# Fitting a helical minibinder to a DUF4440 sheet

A β-sheet that mixes aliphatic, aromatic and charged side chains poses a chemical problem: a binder must cover the greasy patches without stranding polar groups away from water. The target here, a DUF4440 domain-containing protein from an unclassified Rheinheimera, presented such a surface. All structures and binding changes described are a computational model's predictions, not observations.

Target sequence: MQFYQHFSLAMLLAAVSNPLWAHGKSSSTEGVNSAVYQSAAGQVVQQFHQALQQGNRDLVLAQLSPSVQIFEGGAVERSRDEYKAHHLDADINYLKQVSSELLEQQIEIIGDVAYAVSRSSQKGEIKGKKIDRTGTESLVLRNIKGQWQIVLVHWS

Starting binder: MKFNEEDEEIYRSALSIIDFLKKMGNISEKDLLKIAELLKKSLIKIFGDEEVMDKIFKLIREKIKQ

The two are predicted to dock like this:
């Protein structure tokens, strides 16, 4: 399932640099909203991406609802446990070989719901084959009992 | 579907968000339409092409009202 492996790496959306201090740009996104990045929901999105980039399995899973739905390339994981069992290690391994640069991201918070939509540039090499593509990610988050959790992931 | 492959994927991504929110069952139709408008503006900033987004979100709104 080479195609799914490539695309499950929308974790390539690791927004590694912007929230940490930087106004030195590694991404040229219009519409990056610093107030949204300071929000609790925005921090969950950033931690999700940073944890994937770092290979921190527990921290990745901590951002997900137990009932999260994850769609990629016609495949679906229907829970956090399914993602952990079938998909997570492949995502982490891909990011060891393919770098990701966030191109554009928009986050909106509406009451106890939020969404994050983004594009990233994915470049690297797997088993001698070059990867050079643009990926997209859609996230939905909910505030459940004071804690923001990712409830939907769509990678394409 | 009348979209090219790239526009079709944008449509599917937007529909995934809206359909998920609708199935949650606690968001009114009026609030879903407001969220769809915000999402349309967000996707215009990401992909450009306001005309394509108008067409996509006409279909999204129809799905919300079903």
């Amino acid at each position: 399932m080479q195609f799914y492996q490539h695309f499950s790496l929308a974790m390539l959306l690791a927004a590694v640099s912007n929230p940490l201090w930087a106004h030195g740009k590694s991404s040229s996104t219009e519409g990056v909203n610093s107030a949204v990045y300071q929000s609790a929901a925005g921090q969950v999105v950033q931690q999700f991406h940073q944890a994937l980039q770092q290979g921190n399995r527990d921290l990745v899973l901590a951002q997900l609802s137990p009932s999260v739905q994850i769609f990629e390339g016609g495949a679906v994981e229907r829970s956090r446990d399914e993602y952990k069992a079938h998909h997570l290690d492949a995502d982490i391994n891909y990011l060891k070989q393919v770098s990701s640069e966030l191109l554009e991201q928009q986050i909106e918070i509406i009451g106890d719901v939020a969404y994050a939509v983004s594009r990233s540039s994915q470049k690297g090499e797997i088993k001698g084959k070059k990867i050079d593509r643009t990926g997209t990610e859609s996230l939905v988050l909910r505030n459940i009992k004071g804690q923001w959790q990712i409830v939907l992931v769509h990678w394409s | 579907m009348k979209f090219n492959e790239e526009d079709e994927e944008i449509y599917r991504s937007a529909l995934s968000i809206i359909d998920f929110l609708k199935k949650m069952g606690n968001i009114s139709e009026k609030d879903l339409l407001k969220i769809a408008e915000l999402l349309k503006k967000s996707l215009i900033k990401i992909f450009g092409d306001e005309e394509v987004m108008d067409k996509i979100f006409k279909l999204i709104r129809e799905k919300i009202k079903q």

The binder had 66 residues, so every higher number below belongs to the target. Each mutant was built on and compared with the current lead, initially the starting design.

## E9I, S13P, I17A and I46L

In binder helix 1, E9 touched target S156, S13 grazed S138, H154 and S156, and I17 met S138 and V140. In helix 2, I46 lay against E104, Q106, V117 and R119. The calculation strongly disfavored the mutant, which had no reliable placement. Proline may have distorted the helix, while alanine offered less packing surface.

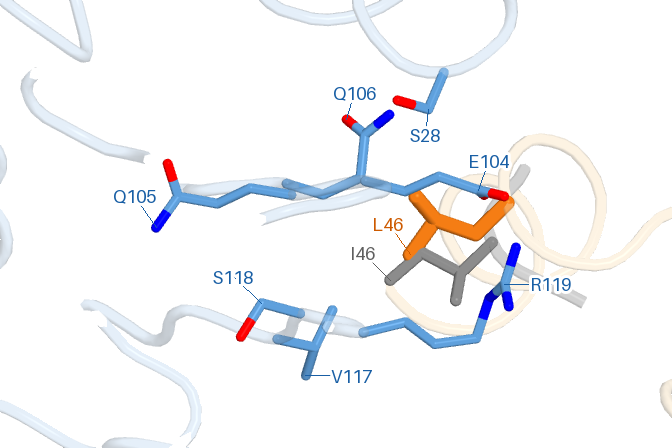
I46L near target E104, Q106, V117 and R119, with the old side chain gray, the new orange and target residues blue. Throughout, dashed lines are the polar contacts of just the one model drawn; only those that persist from model to model count as bonds in the text.

## E9H and S42N

Binder E9 rested on target S156, while S42 in helix 2 touched Q106 and hydrogen-bonded to Y115. Changing both brought a large predicted loss. The binding mode became uncertain, leaving no contacts to explain why.

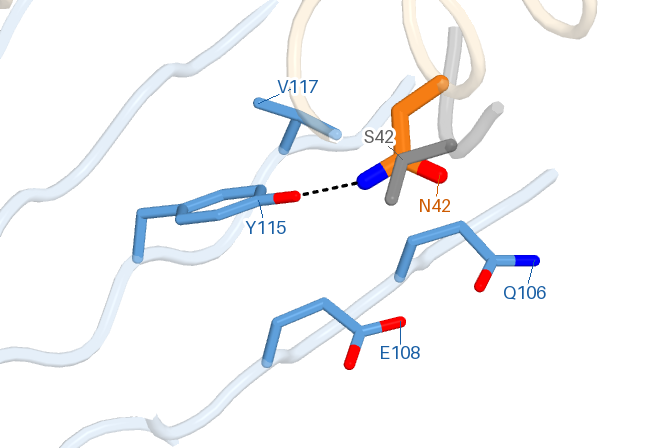
S42N beside target Q106, E108 and Y115.

## E9Q and N26L

These changes replaced E9, against target S156, and loop residue N26, which grazed R142. The mutant was a better predicted binder and became the current lead. Q9 held no steady contact and L26 still only grazed R142, so the contacts did not explain the gain.

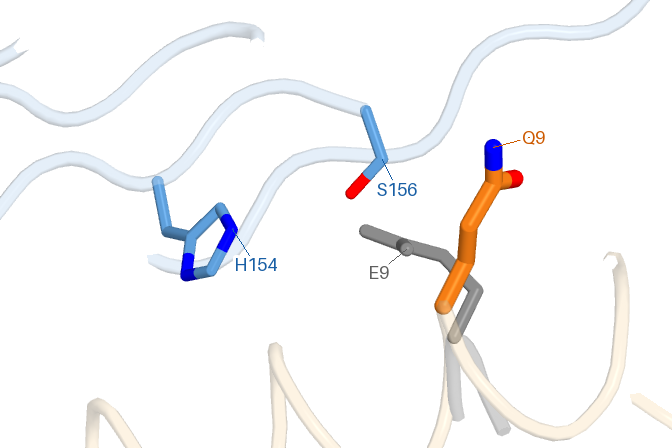
E9Q near target H154 and S156.

## L21R, L39F and L43K

L21 in helix 1 brushed target V113 and V140. In helix 2, L39 met Y115 through packing and a backbone hydrogen bond, and L43 covered V117. The mutant was far inferior by the score and could not be placed reliably. Putting charges beside valines was a plausible cause.

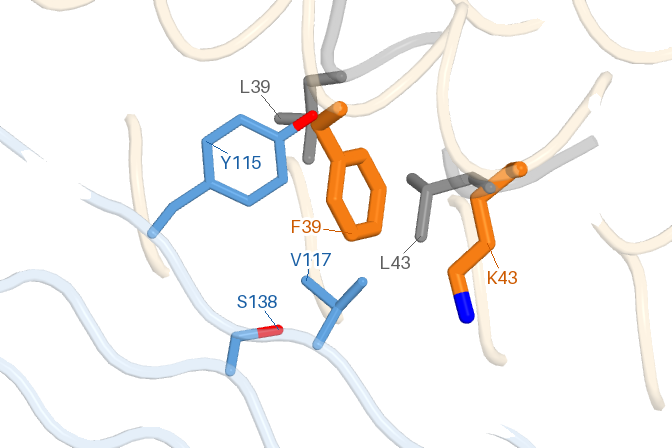
L39F and L43K with target Y115, V117 and S138.

## S13T, M24I and F47E

In the current lead, S13 hydrogen-bonded to target S156, M24 in helix 1 leaned on R142, and F47 in helix 2 covered R119 and T136. The changes were computed to be highly unfavorable. No dependable complex emerged; perhaps the β-branched replacements suited helix 1 poorly, or glutamate could not replace the ring's packing.

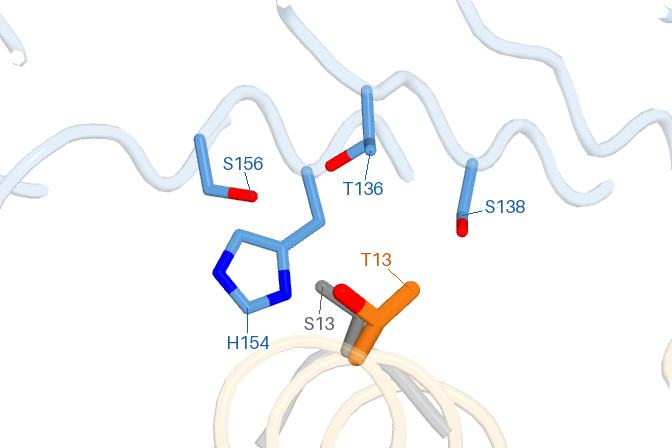
S13T among target T136, S138, H154 and S156.

## F20T, L21I and S42D

F20 in helix 1 covered target V140, V151 and L152, L21 brushed V113 and V140, and S42 engaged Q106 and Y115. The calculation favored this mutant, making it the current lead.

T20 retained V140 and L152, and I21 settled against V113. D42 kept serine's contacts, including the Y115 hydrogen bond, but also met the like-charged E108. Elsewhere, I17 gained packing with Y115, M24 with V113 and L26 with R142, while K45 left Q106. The smaller residue at position 20 may have let helix 1 sit closer, although no change was tested alone.

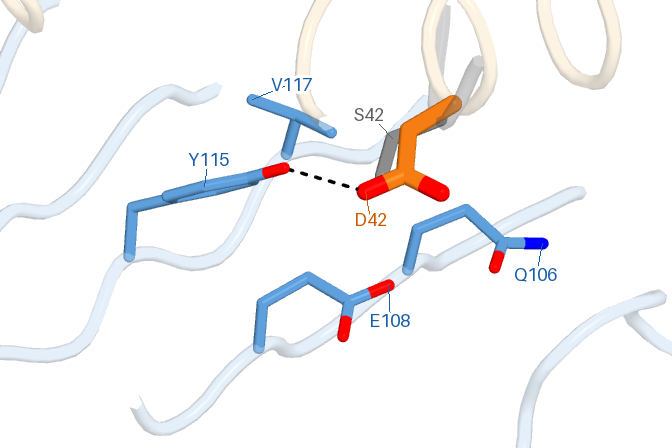
S42D beside target Q106, E108 and Y115.

## M24Y and L38W

Binder M24 touched target V113 and R142, and L38 in helix 2 lay against E108. The aromatic replacements gave a large predicted loss. Y24 met R142 and V151, and W38 met I110, but I21 lost V113 and L26 lost R142. The bulky rings may have displaced neighboring packing.

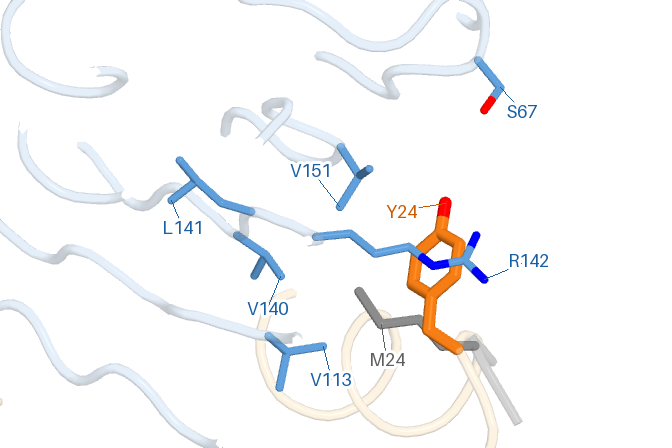
M24Y with target V113, V140, R142 and V151.

## S13T, L26I, D42P and F47M

S13 skimmed target S138, H154 and S156, L26 touched R142, D42 engaged Q106, E108 and Y115, and F47 covered R119 and T136. This was a much poorer predicted binder, with no trustworthy orientation. Proline, lacking a backbone amide hydrogen, may have disrupted helix 2.

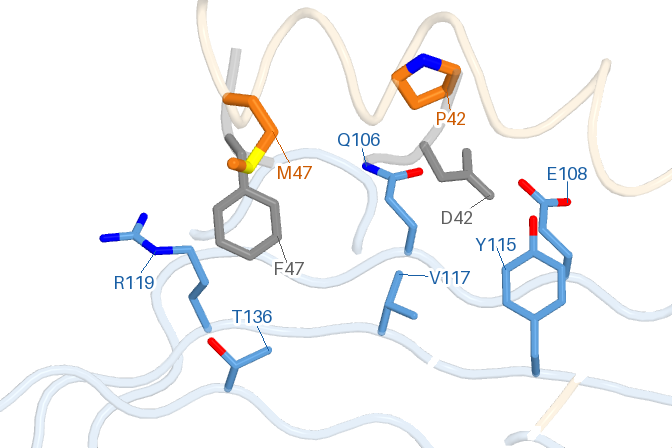
D42P and F47M overlaid on the earlier design's pose, near target Q106, Y115, R119 and T136.

## Q9R, S13A, L38A and L39V

Q9 and S13 made only glancing contacts around target S156, whereas L38 rested on E108 and L39 on Y115. The calculation strongly disfavored the mutant and left its placement unresolved. Shortening both leucines probably removed useful packing from helix 2.

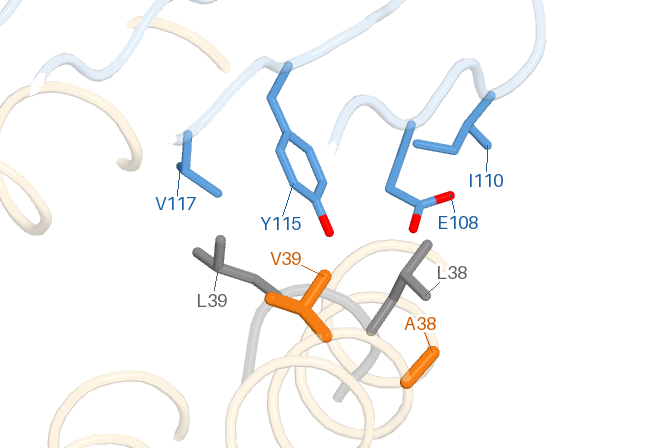
L39V and L38A overlaid on the earlier design's pose, near target E108, I110 and Y115.

## S13A, I21V and D42N

S13 skimmed target S138, H154 and S156, I21 touched V113, and D42 bonded to Y115 beside Q106 and E108. The result was far inferior by the score. Yet N42 hydrogen-bonded to both E108 and Y115, V21 kept V113, and A13 remained peripheral. Packing of I17 on Y115 and L38 on E108 disappeared, which may have outweighed the relief of charge repulsion.

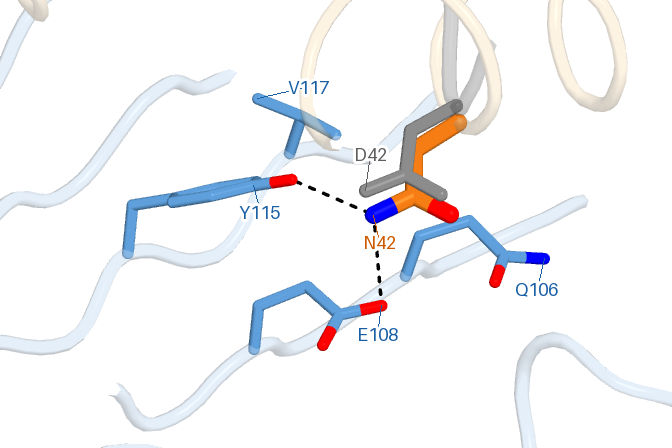
D42N beside target Q106, E108 and Y115.

## T20M and I21Y

Binder T20 lay on target V140 and L152, and I21 on V113. Enlarging both was computed to be very unfavorable, and no reliable complex formed. Since position 20 had earlier accommodated phenylalanine, crowding by Y21 seemed the likelier cause.

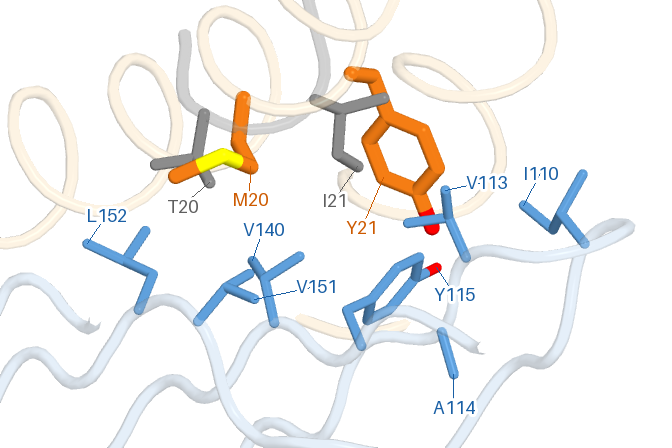
T20M and I21Y with target V113, Y115, V140 and L152.

## S16L, I27F, L38K and V52I

S16 in helix 1 hydrogen-bonded to target H154, loop residue I27 touched V113, and L38 met E108. V52 in helix 3 had no steady target contact. A predicted gain made this mutant the current lead.

L16 spread across F71, L152 and H154, F27 reached both I110 and V113, and K38 formed a salt bridge with E108. S13 gained a hydrogen bond to H154, while L26 loosened from R142. Broader hydrophobic coverage and charge pairing probably helped, but their shares could not be separated.

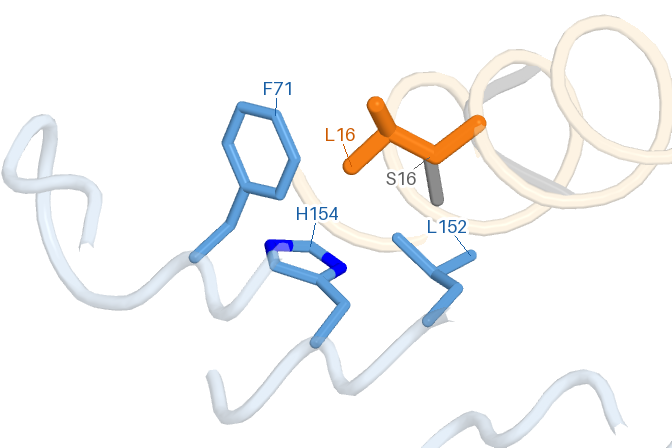
S16L with target F71, L152 and H154.

## S13E, L26Q and L43D

S13 hydrogen-bonded to target H154, L26 grazed V113 and R142, and L43 covered V117. The mutant was a poorer predicted binder. E13 bonded to T136 and S156, Q9 and I46 gained contacts, and Q26 stayed peripheral. However, D43 scarcely reached V117 and F27 lost I110, suggesting that the new hydrogen bonds did not repay the lost hydrophobic packing.

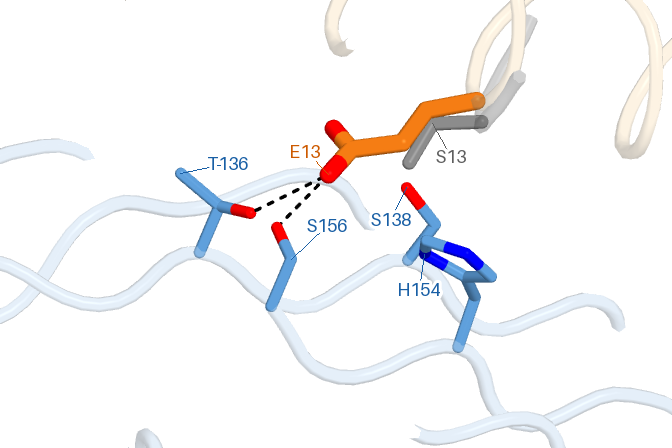
S13E among target T136, S138, H154 and S156.

## Q9Y, I17S, K45A and I46W

Q9 touched target S156, and I17 covered Y115, S138 and V140. In helix 2, K45 met Q106 and I46 spanned E104, Q106, V117 and R119. A large predicted loss followed, with no dependable binding mode. Serine probably gave up central packing, and tryptophan may have been too bulky.

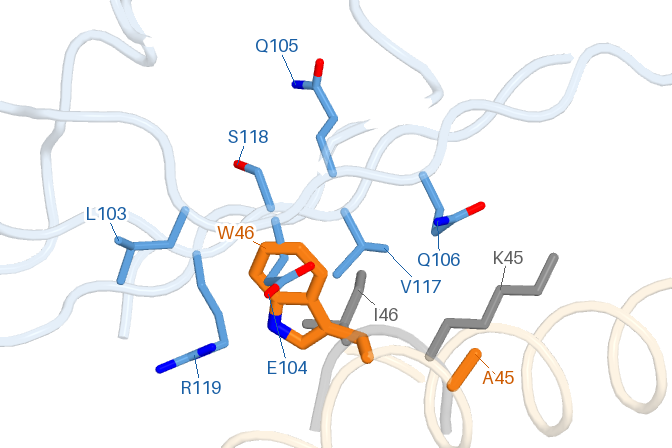
I46W and K45A overlaid on the earlier design's pose, near target E104, Q106, V117 and R119.

## R12L and K38F

R12 in helix 1 brushed target H154, and K38 paired with E108. The calculation found little difference, so the current lead stayed. L12 packed against H154, Q9 hydrogen-bonded to it, and the F38 backbone bonded to Y115. Either these contacts offset the lost salt bridge or that bridge contributed little.

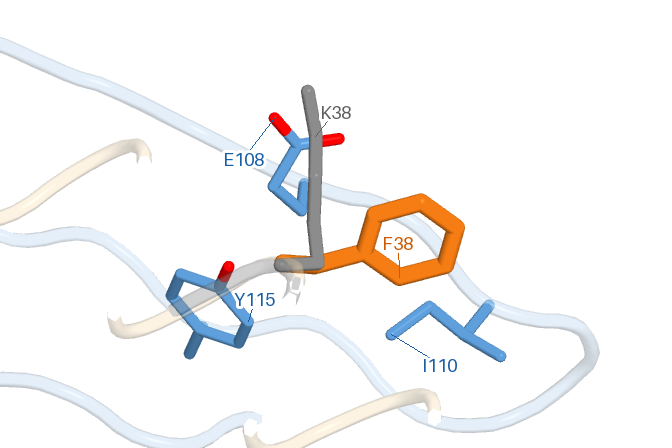
K38F near target E108, I110 and Y115.

## S13G and F47H

S13 hydrogen-bonded to target H154, and F47 leaned on R119. The mutant was about level by the score and was not carried forward. G13 only skimmed S138 and H154, but Q9 bonded to H154, I46 reached Q105, and H47 kept R119. Histidine's ring apparently could stand in for phenylalanine's.

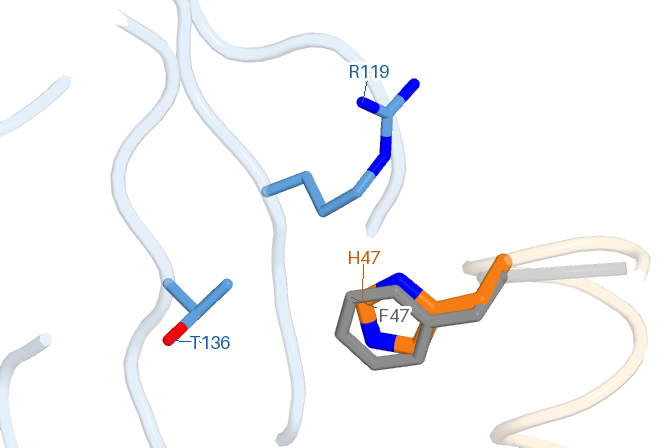
F47H beside target R119 and T136.

## The final design

The best design combined E9Q, S16L, F20T, L21I, N26L, I27F, L38K, S42D and V52I. It was a far better predicted binder than the start, with a confidently modelled interface.

Final binder: MKFNEEDEQIYRSALLIIDTIKKMGLFSEKDLLKIAEKLKKDLIKIFGDEEIMDKIFKLIREKIKQ

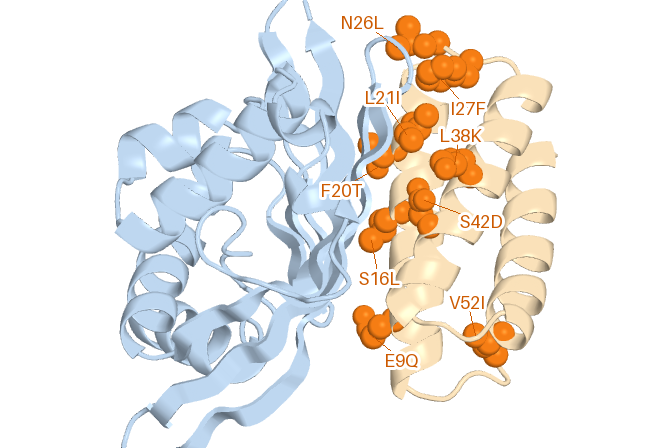
The final complex, with the target pale blue, the binder pale orange and side chains that differ from the start as orange spheres.

## What this target wants

The predictions favor hydrophobic coverage of the sheet, although grouped changes make each positional preference an inference. On binder helix 1, that means leucine at 16 against target F71, L152 and H154, isoleucines at 17 and 21 over V113, Y115 and V140, a compact residue at 20 and flexible methionine at 24. Phenylalanine at loop position 27 extends the coverage to I110.

On helix 2, they favor aliphatic residues at 35, 39, 43 and 46, along target I110, Y115 and V117, and a ring at 47 against R119. Serine or aspartate at 42 can hydrogen-bond to Y115, whereas both mutants carrying asparagine there were strongly disfavored. Lysine at 38 complements E108 but appears replaceable.

The predictions argue against helical prolines, charges at 21 or 43, small residues at 17, and large aromatics at 21, 24 or 46. Added hydrogen bonds brought no predicted gain in mutants that gave up hydrophobic packing for them.